Researcher: The target is the J domain of the rice DnaJ protein ERDJ7: DCYDLLGVKQDANVSEIKKAYYKLSLKHHPDKNPDPESRKLFVKIANAYEILKDESTRGQYDYAI

The starting binder is a nanobody: QVQLVESGGGVVQPGRSLRLSCAASGFTGYILSMGWYRQAPGKQRELVARIHVEGGITNYADSVKGRFTISRDNSKNTMYLQMNSLKPEDTAVYYCAARIIDDGGRIYDHWGQGTQVTVSS

Backbone model:
């Protein structure tokens, strides 16, 4: 799930989620790591951040899981 | 060049339905999410509905929950908004938007030109 992808707890605040995303971006960003598997992972990480960074979208996600 | 083309707008009576379509083309990389926004005269543009490609998670404005349904056809990169039980307050220009991550890892928002929906007797 999105929390597992970012390596944060389900009760993480937005600041913690943002910091986790940036840390993973440094490791997996295509500019830093051209490995095709790293790119696939980065797209999943980016999608997880897009869902969790917005309180409204996050609320819908949390309800569905 | 990324293009988002909306269709399906028009003039309808209250209580009727419309289906909006948005076709995305000309992009590289991946679509992270797509959504519909609307702007009535004199009002700020507001989110109506969004769908996330991974996991299919949707988000709706409270004013449209239970009446509008967003969906996506992955094979055609086309998003739809089924608008049921339309009310005069749904009158607005409806914009398709897509958030795309390109091959270089950059995330960009793209907007369509808009399609008019008018709900009036």
């Amino acid at each position: 799930d999105c929390y597992d992808l970012l390596g944060v707890k389900q009760d993480a605040n937005v600041s913690e989620i943002k910091k986790a995303y940036y840390k993973l971006s440094l490791k997996h960003h295509p500019d830093k790591n051209p490995d095709p598997e790293s790119r696939k992972l980065f797209v999943k990480i980016a999608n997880a951040y897009e869902i969790l960074k917005d309180e409204s979208t996050r609320g819908q996600y949390d309800y569905a899981i | 060049q990324v293009q988002l083309v909306e269709s399906g707008g028009g003039v309808v009576q209250p209580g009727r339905s419309l289906r909006l379509s948005c076709a995305a083309s000309g992009f590289t990389g991946y679509i992270l999410s797509m959504g519909w926004y609307r702007q009535a005269p004199g009002k700020q543009r507001e989110l109506v509905a969004r769908i996330h490609v991974e996991g299919g998670i949707t988000n709706y404005a409270d004013s449209v929950k239970g009446r509008f349904t967003i969906s996506r056809d992955n094979s055609k990169n086309t998003m739809y908004l089924q608008m049921n039980s339309l009310k005069p307050e749904d009158t607005a220009v409806y914009y398709c938007a897509a958030r795309i991550i390109d091959d270089g890892g950059r995330i960009y928002d793209h907007w369509g030109q808009g399609t008019q929906v008018t709900v009036s007797s």

What does the site look like?

Modeller: It is mostly helical. The target offers hydrophobic F42, V43, A46, I51 and Y61, charged R39, K44 and E50, and polar N47, T57 and Q60, with H29 and P30 in a loop. Numbering runs sequentially along each chain, without an antibody scheme. All structures and outcomes here are computed, and none is measured.

Researcher: The first trial is H52Q/N59M, in CDR2, the nanobody's second binding loop. What happens?

Modeller: The modelled interface deteriorates. Neither this variant nor the start has a reliable placement on the target, so contacts cannot explain it. The start remains the parent, the best design so far, on which each trial builds.

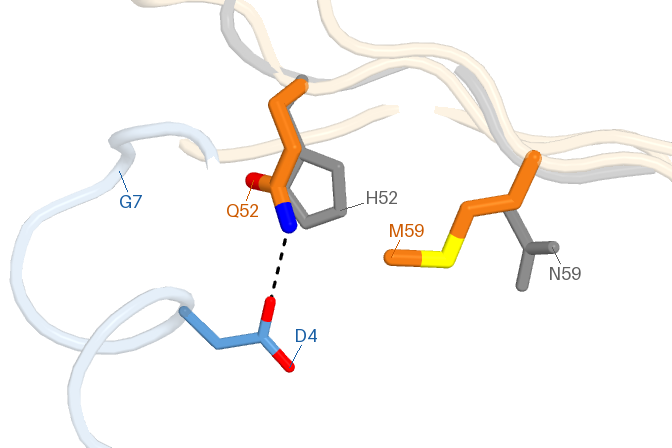
H52Q/N59M near target D4 and G7, with the old binder laid onto the new pose, old side chains gray, new ones orange and target residues blue. In every panel, a dashed line is a polar contact in that particular model; some don't hold up in repeat predictions, and the text doesn't count them.

Researcher: And H52Y alone?

Modeller: The modelled interface is about as good as before. The tyrosine has a defined position against target E50, I51 and T57, but that brings no clear overall gain, and it is not kept.

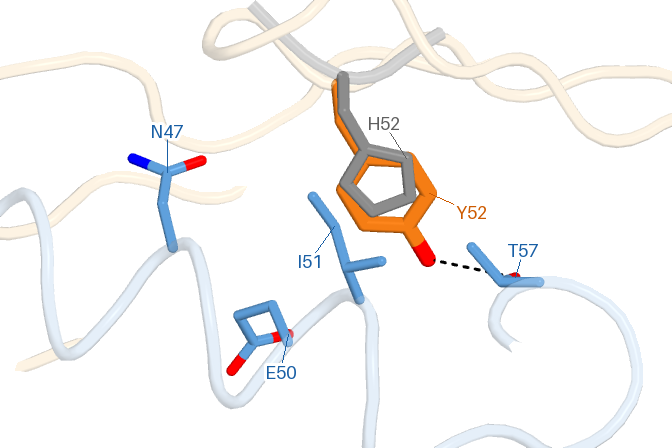
H52Y with target N47, E50, I51 and T57.

Researcher: What about L32T, in CDR1?

Modeller: With this smaller, more polar side chain, the modelled interface deteriorates. Placement is uncertain before and after, so no particular contact can be blamed.

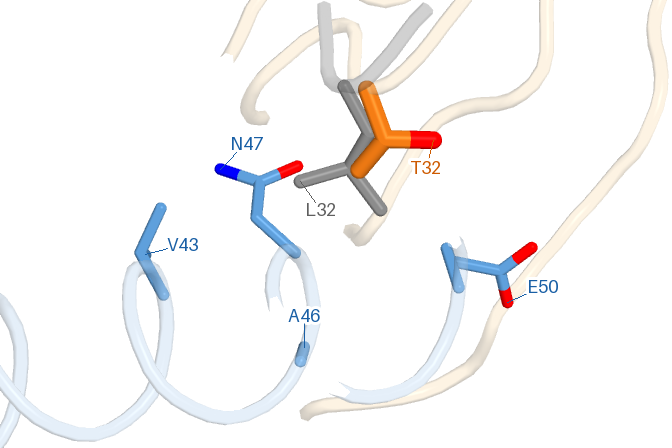
L32T with target V43, A46, N47 and E50.

Researcher: And L32V?

Modeller: The modelled interface deteriorates here too, again without a dependable pose. Valine is hydrophobic but, like threonine, is shorter than leucine and branches near the backbone. That suggests leucine's reach or shape matters, and it stays.

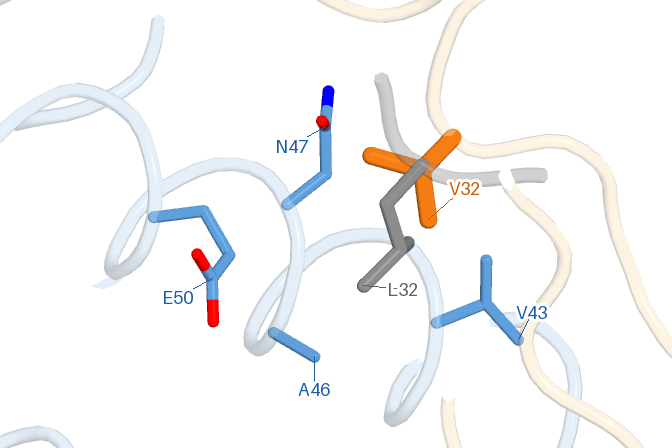
L32V with target V43, A46, N47 and E50.

Researcher: What does N59I/I101Y do, across CDR2 and CDR3?

Modeller: It improves the modelled interface, and the binder takes a definite pose. Its I59 rests against target T57 and Q60, while its Y101 meets target R39, F42 and V43. Isoleucine can cover the carbon portions of polar side chains, and an aromatic ring suits a hydrophobic patch. Their contributions cannot be separated, and both enter the parent.

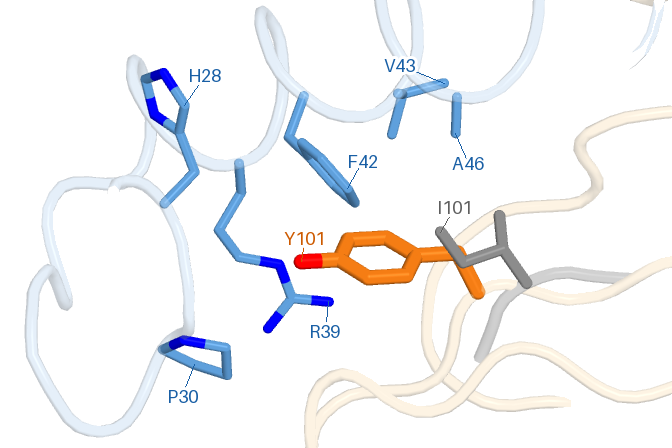
I101Y with target H28, P30, R39, F42, V43 and A46.

Researcher: How does L32A/D103I, in CDR1 and CDR3, compare with that parent?

Modeller: The modelled interface deteriorates sharply, and the pose becomes uncertain. In the parent, L32 touches target V43 and A46, and D103 makes a salt bridge and a backbone hydrogen bond with target R39. Alanine has less reach and isoleucine has no charge, so either could contribute.

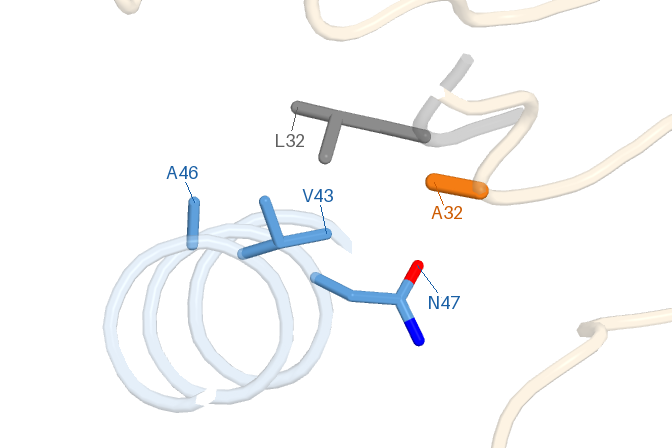
L32A with target V43, A46 and N47.

Researcher: And L32A/I59N/Y101I?

Modeller: There is a large deterioration in the modelled interface, with no reliable placement left. This undoes both adopted mutations and shortens binder L32. It probably weakens packing around target V43 and at target T57 and Q60 together. The parent stands.

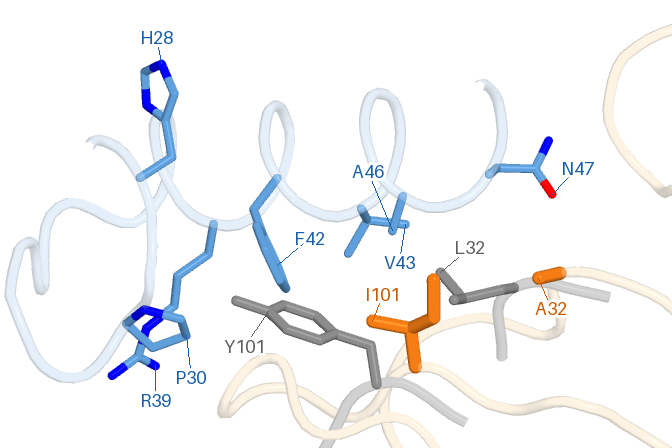
L32A/Y101I with target residues including R39, F42, V43 and A46.

Researcher: What follows from S33G, in CDR1?

Modeller: The modelled interface deteriorates. Binder S33 only grazes target N47, so its contacts hardly explain why the pose becomes unreliable. Glycine might make the loop too flexible. Serine stays.

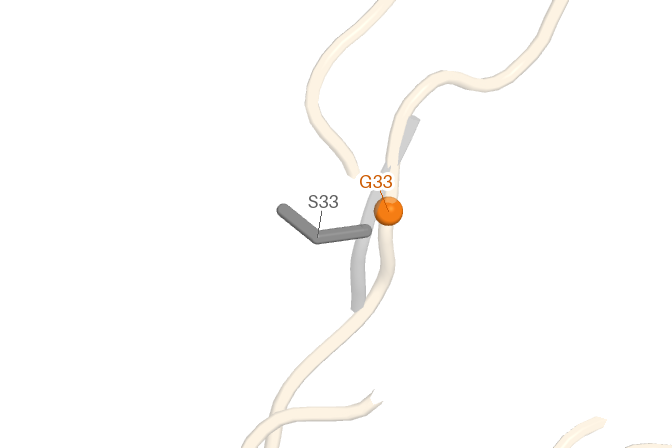
S33G, with no target residue close enough to draw.

Researcher: And V53Y, in CDR2?

Modeller: The modelled interface is essentially unchanged. Valine and tyrosine both just brush target N47, so the larger ring apparently finds nothing more to hold. The parent keeps valine.

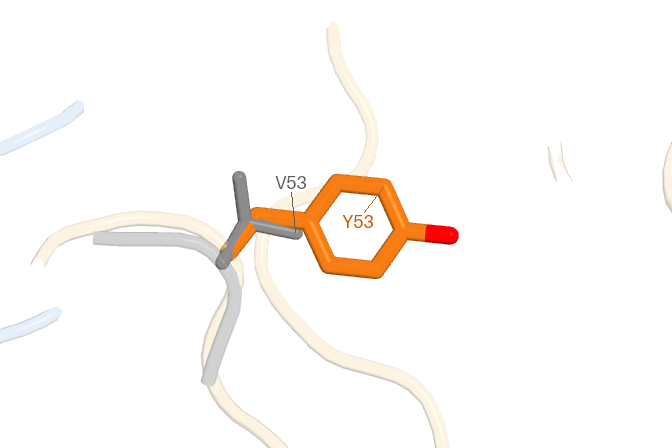
V53Y, with no target residue near enough to show.

Researcher: Next door, what does H52F do?

Modeller: The modelled interface improves, and F52 is carried forward. Histidine hydrogen-bonds to target N47 and lies against E50 and I51. Phenylalanine gives up that bond, keeps the packing and reaches target T57. Target E50 also gains a hydrogen bond from binder S33 and a salt bridge from binder R50, which loses its hydrogen bond to target T57. A fully nonpolar ring may settle better here. Tyrosine touches the same residues without a gain, though on a different parent.

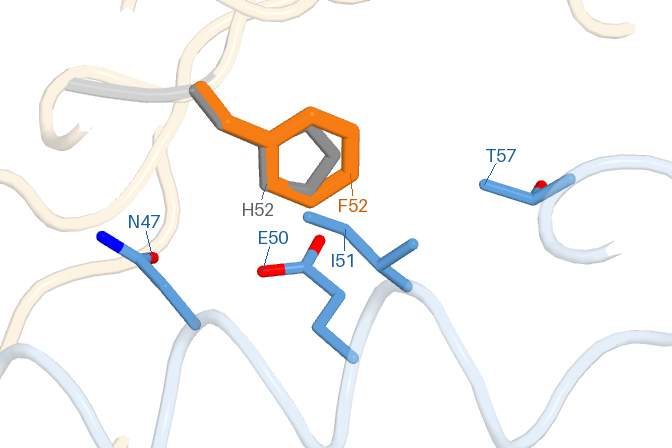
H52F with target N47, E50, I51 and T57.

Researcher: What about E54A, in the same loop?

Modeller: This improves the modelled interface and joins the parent. Like glutamate, alanine contacts target K44, but it adds packing and a backbone hydrogen bond with target N47. Binder V53 also gains a backbone hydrogen bond to that asparagine, and binder F52 now touches it while leaving target T57. The smaller side chain plausibly lets the loop's backbone approach the asparagine's amide.

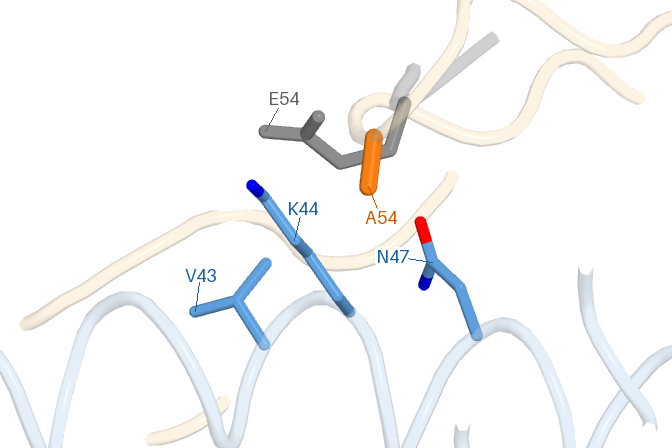
E54A with target V43, K44 and N47.

Researcher: How does I57K/R99Q, in CDR2 and CDR3, fare?

Modeller: The modelled interface deteriorates greatly, leaving no trustworthy pose. The parent's I57 lies against target I51 and Y61, a hydrophobic surface likely to suit lysine poorly. Its R99 forms a salt bridge with target E50, which glutamine cannot do. The effects are not separated, and neither mutation is kept.

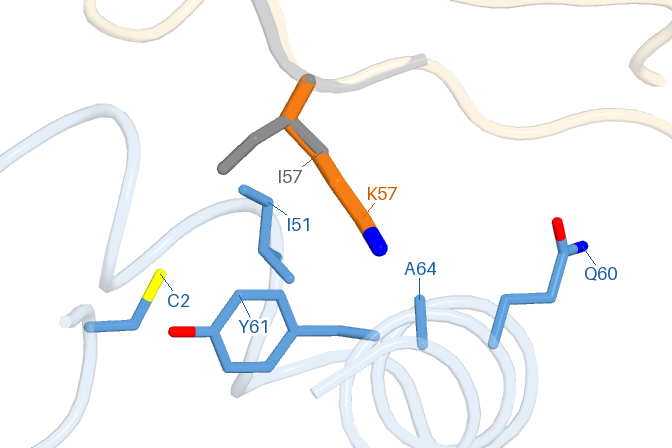
I57K, with the variant laid onto the earlier design's pose, near target C2, I51, Q60, Y61 and A64.

Researcher: And G55V/R99L/Y108S, in those same loops?

Modeller: The modelled interface improves greatly, making this the new parent. Where glycine has no lasting contact, binder V55 packs against target K44 and N47 and makes a backbone hydrogen bond to the latter. Binder A54 shifts some packing from target N47 to V43. Binder L99 still touches target E50, losing arginine's salt bridge but also its positive charge near target K53. Binder position 108 has no steady contact either way. Added packing and reduced repulsion are both plausible causes, but no single mutation can take the credit.

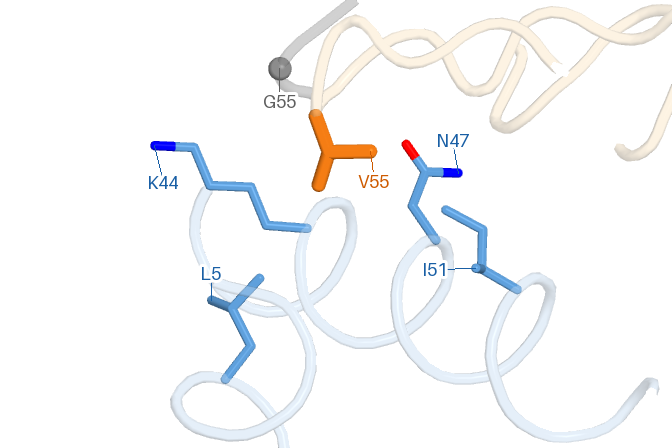
G55V with target L5, K44, N47 and I51.

Researcher: What happens with F52G/A54I/Y101I?

Modeller: The modelled interface deteriorates severely, and the binder's position becomes unclear. Two binder rings disappear: F52 from target N47, E50 and I51, and Y101 from target F42 and V43. Isoleucine also adds bulk at binder position 54, whose backbone bonds to target N47. Any of these could hurt, and all are dropped.

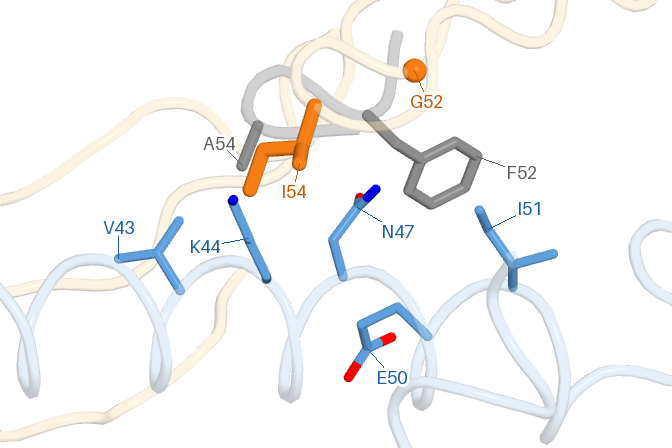
F52G/A54I with target V43, K44, N47, E50 and I51.

Researcher: And G104Y, in CDR3?

Modeller: It leaves the modelled interface much the same. Either residue only skims target H29 and P30, so the ring seems to add little, and glycine stays.

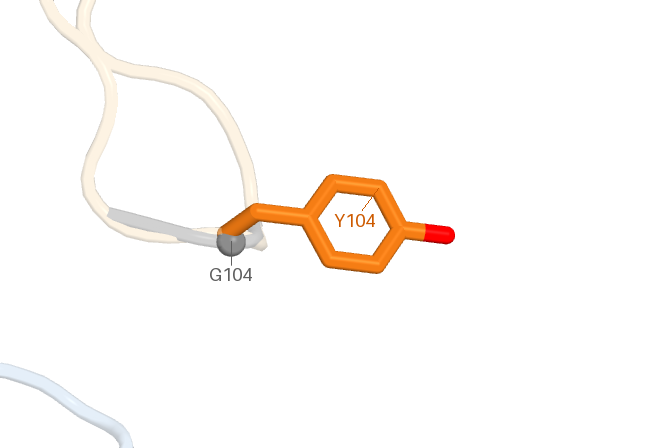
G104Y, with no target residue within drawing range.

Researcher: What about S33K/A54Y/L99N, one in each loop?

Modeller: The modelled interface deteriorates steeply, so the parent is retained. Binder K33 replaces a hydrogen bond to target E50 with a salt bridge, but binder R50 loses its own bridge there, and N99 lacks leucine's packing. Binder Y54 adds contact with target N47, while binder V55 moves from target K44 to C2 and I51. Binder Y60, in the framework, loses its backbone hydrogen bond to target Q60. The bulkier residues may gain their contacts by displacing others.

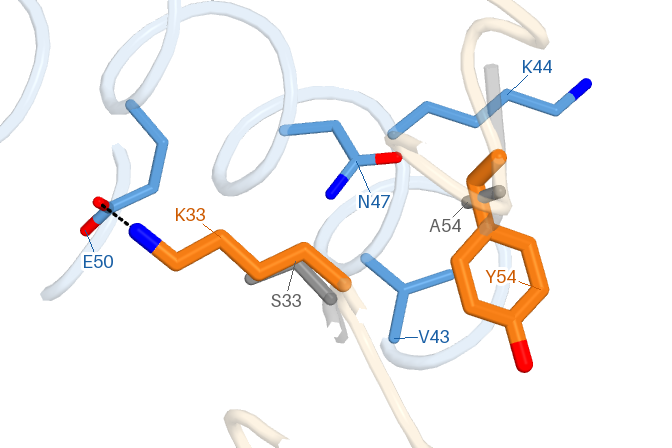
S33K/A54Y with target V43, K44, N47 and E50.

Researcher: And S33H/V55D/D103M?

Modeller: The modelled interface deteriorates heavily, with no dependable pose. Histidine may crowd the spot where binder S33 bonds to target E50. Aspartate puts a charge where valine packs against target K44 and N47, and methionine cannot form a salt bridge with target R39. Which matters most is unresolved, and none is kept.

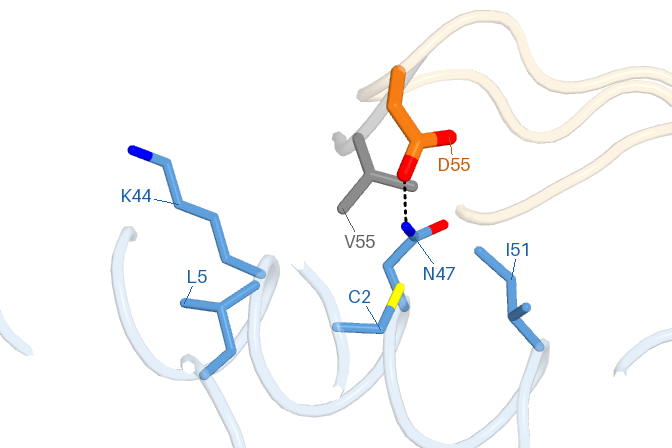
V55D with target C2, L5, K44, N47 and I51.

Researcher: What does D103Y do alone?

Modeller: The modelled interface holds about level. The salt bridge to target R39 goes, as does binder Y30's packing on that arginine, and the new tyrosine only grazes target P30. The bridge therefore looks dispensable, hinting that the accompanying mutations matter more in the D103I and D103M trials. The parent keeps aspartate.

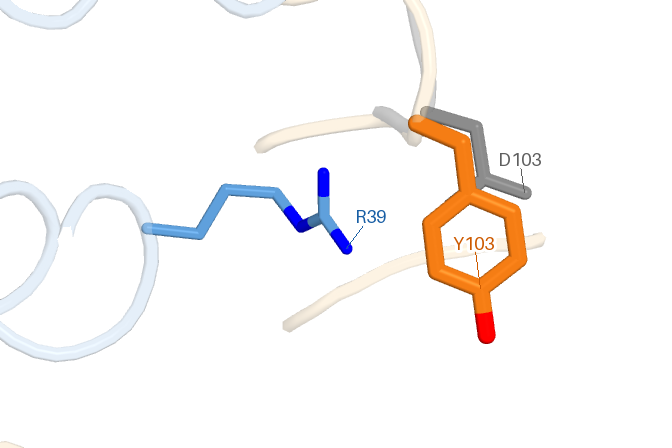
D103Y with target R39.

Researcher: And A54L?

Modeller: The modelled interface deteriorates by a wide margin. Leucine keeps alanine's contacts and adds packing on target N47, while binder V55 reaches target C2 and I51. However, target N47 loses binder F52's packing and binder V53's backbone hydrogen bond, and binder L32 leaves target A46. Extra bulk probably pushes the loops out of position, consistent with the glutamate, isoleucine and tyrosine variants here. Alanine stays.

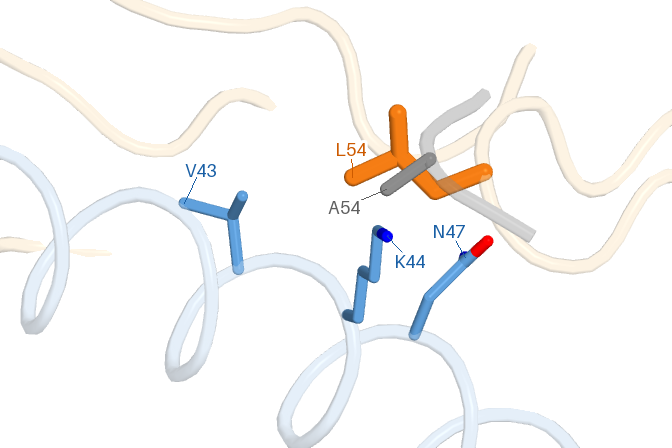
A54L with target V43, K44 and N47.

Researcher: Which design is best overall?

Modeller: The one carrying H52F/E54A/G55V/N59I/R99L/I101Y/Y108S. Its modelled interface improves greatly over the start and is confidently predicted. Its sequence is: QVQLVESGGGVVQPGRSLRLSCAASGFTGYILSMGWYRQAPGKQRELVARIFVAVGITIYADSVKGRFTISRDNSKNTMYLQMNSLKPEDTAVYYCAALIYDDGGRISDHWGQGTQVTVSS

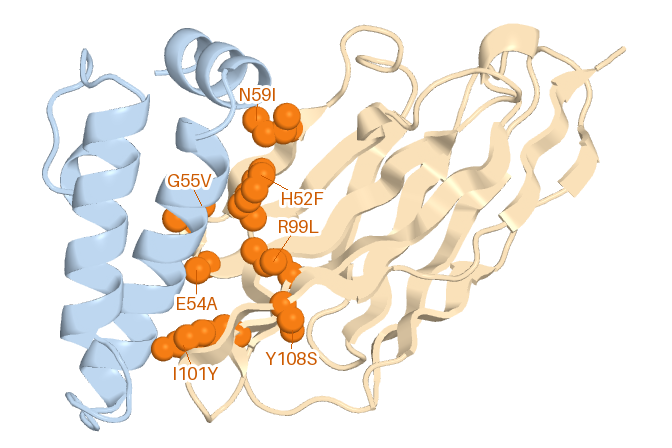
The whole final complex, with the target pale blue, the binder pale orange and side chains that differ from the start as orange spheres.

Researcher: So what does this target want from a binder?

Modeller: The predictions favor hydrophobic packing around two polar anchors. Target N47 takes backbone hydrogen bonds from binder L32, V53, A54 and V55, while target E50 pairs with binder S33 and R50. Single mutations support a nonpolar ring at binder position 52, a small side chain at 54, leucine at 32 and serine at 33.

With evidence only from combined mutations, the predictions also favor a binder aromatic at 101 against target F42 and V43, and aliphatic side chains at binder positions 55, 57, 59 and 99. They disfavor bulk at 54, shortening 32 and glycine at 33, and less certainly large residues at 33 or charges at 55 and 57. Tyrosine at 53, 103 or 104 brings no predicted benefit, and a new contact is unlikely to help if it disturbs those around target N47 and E50.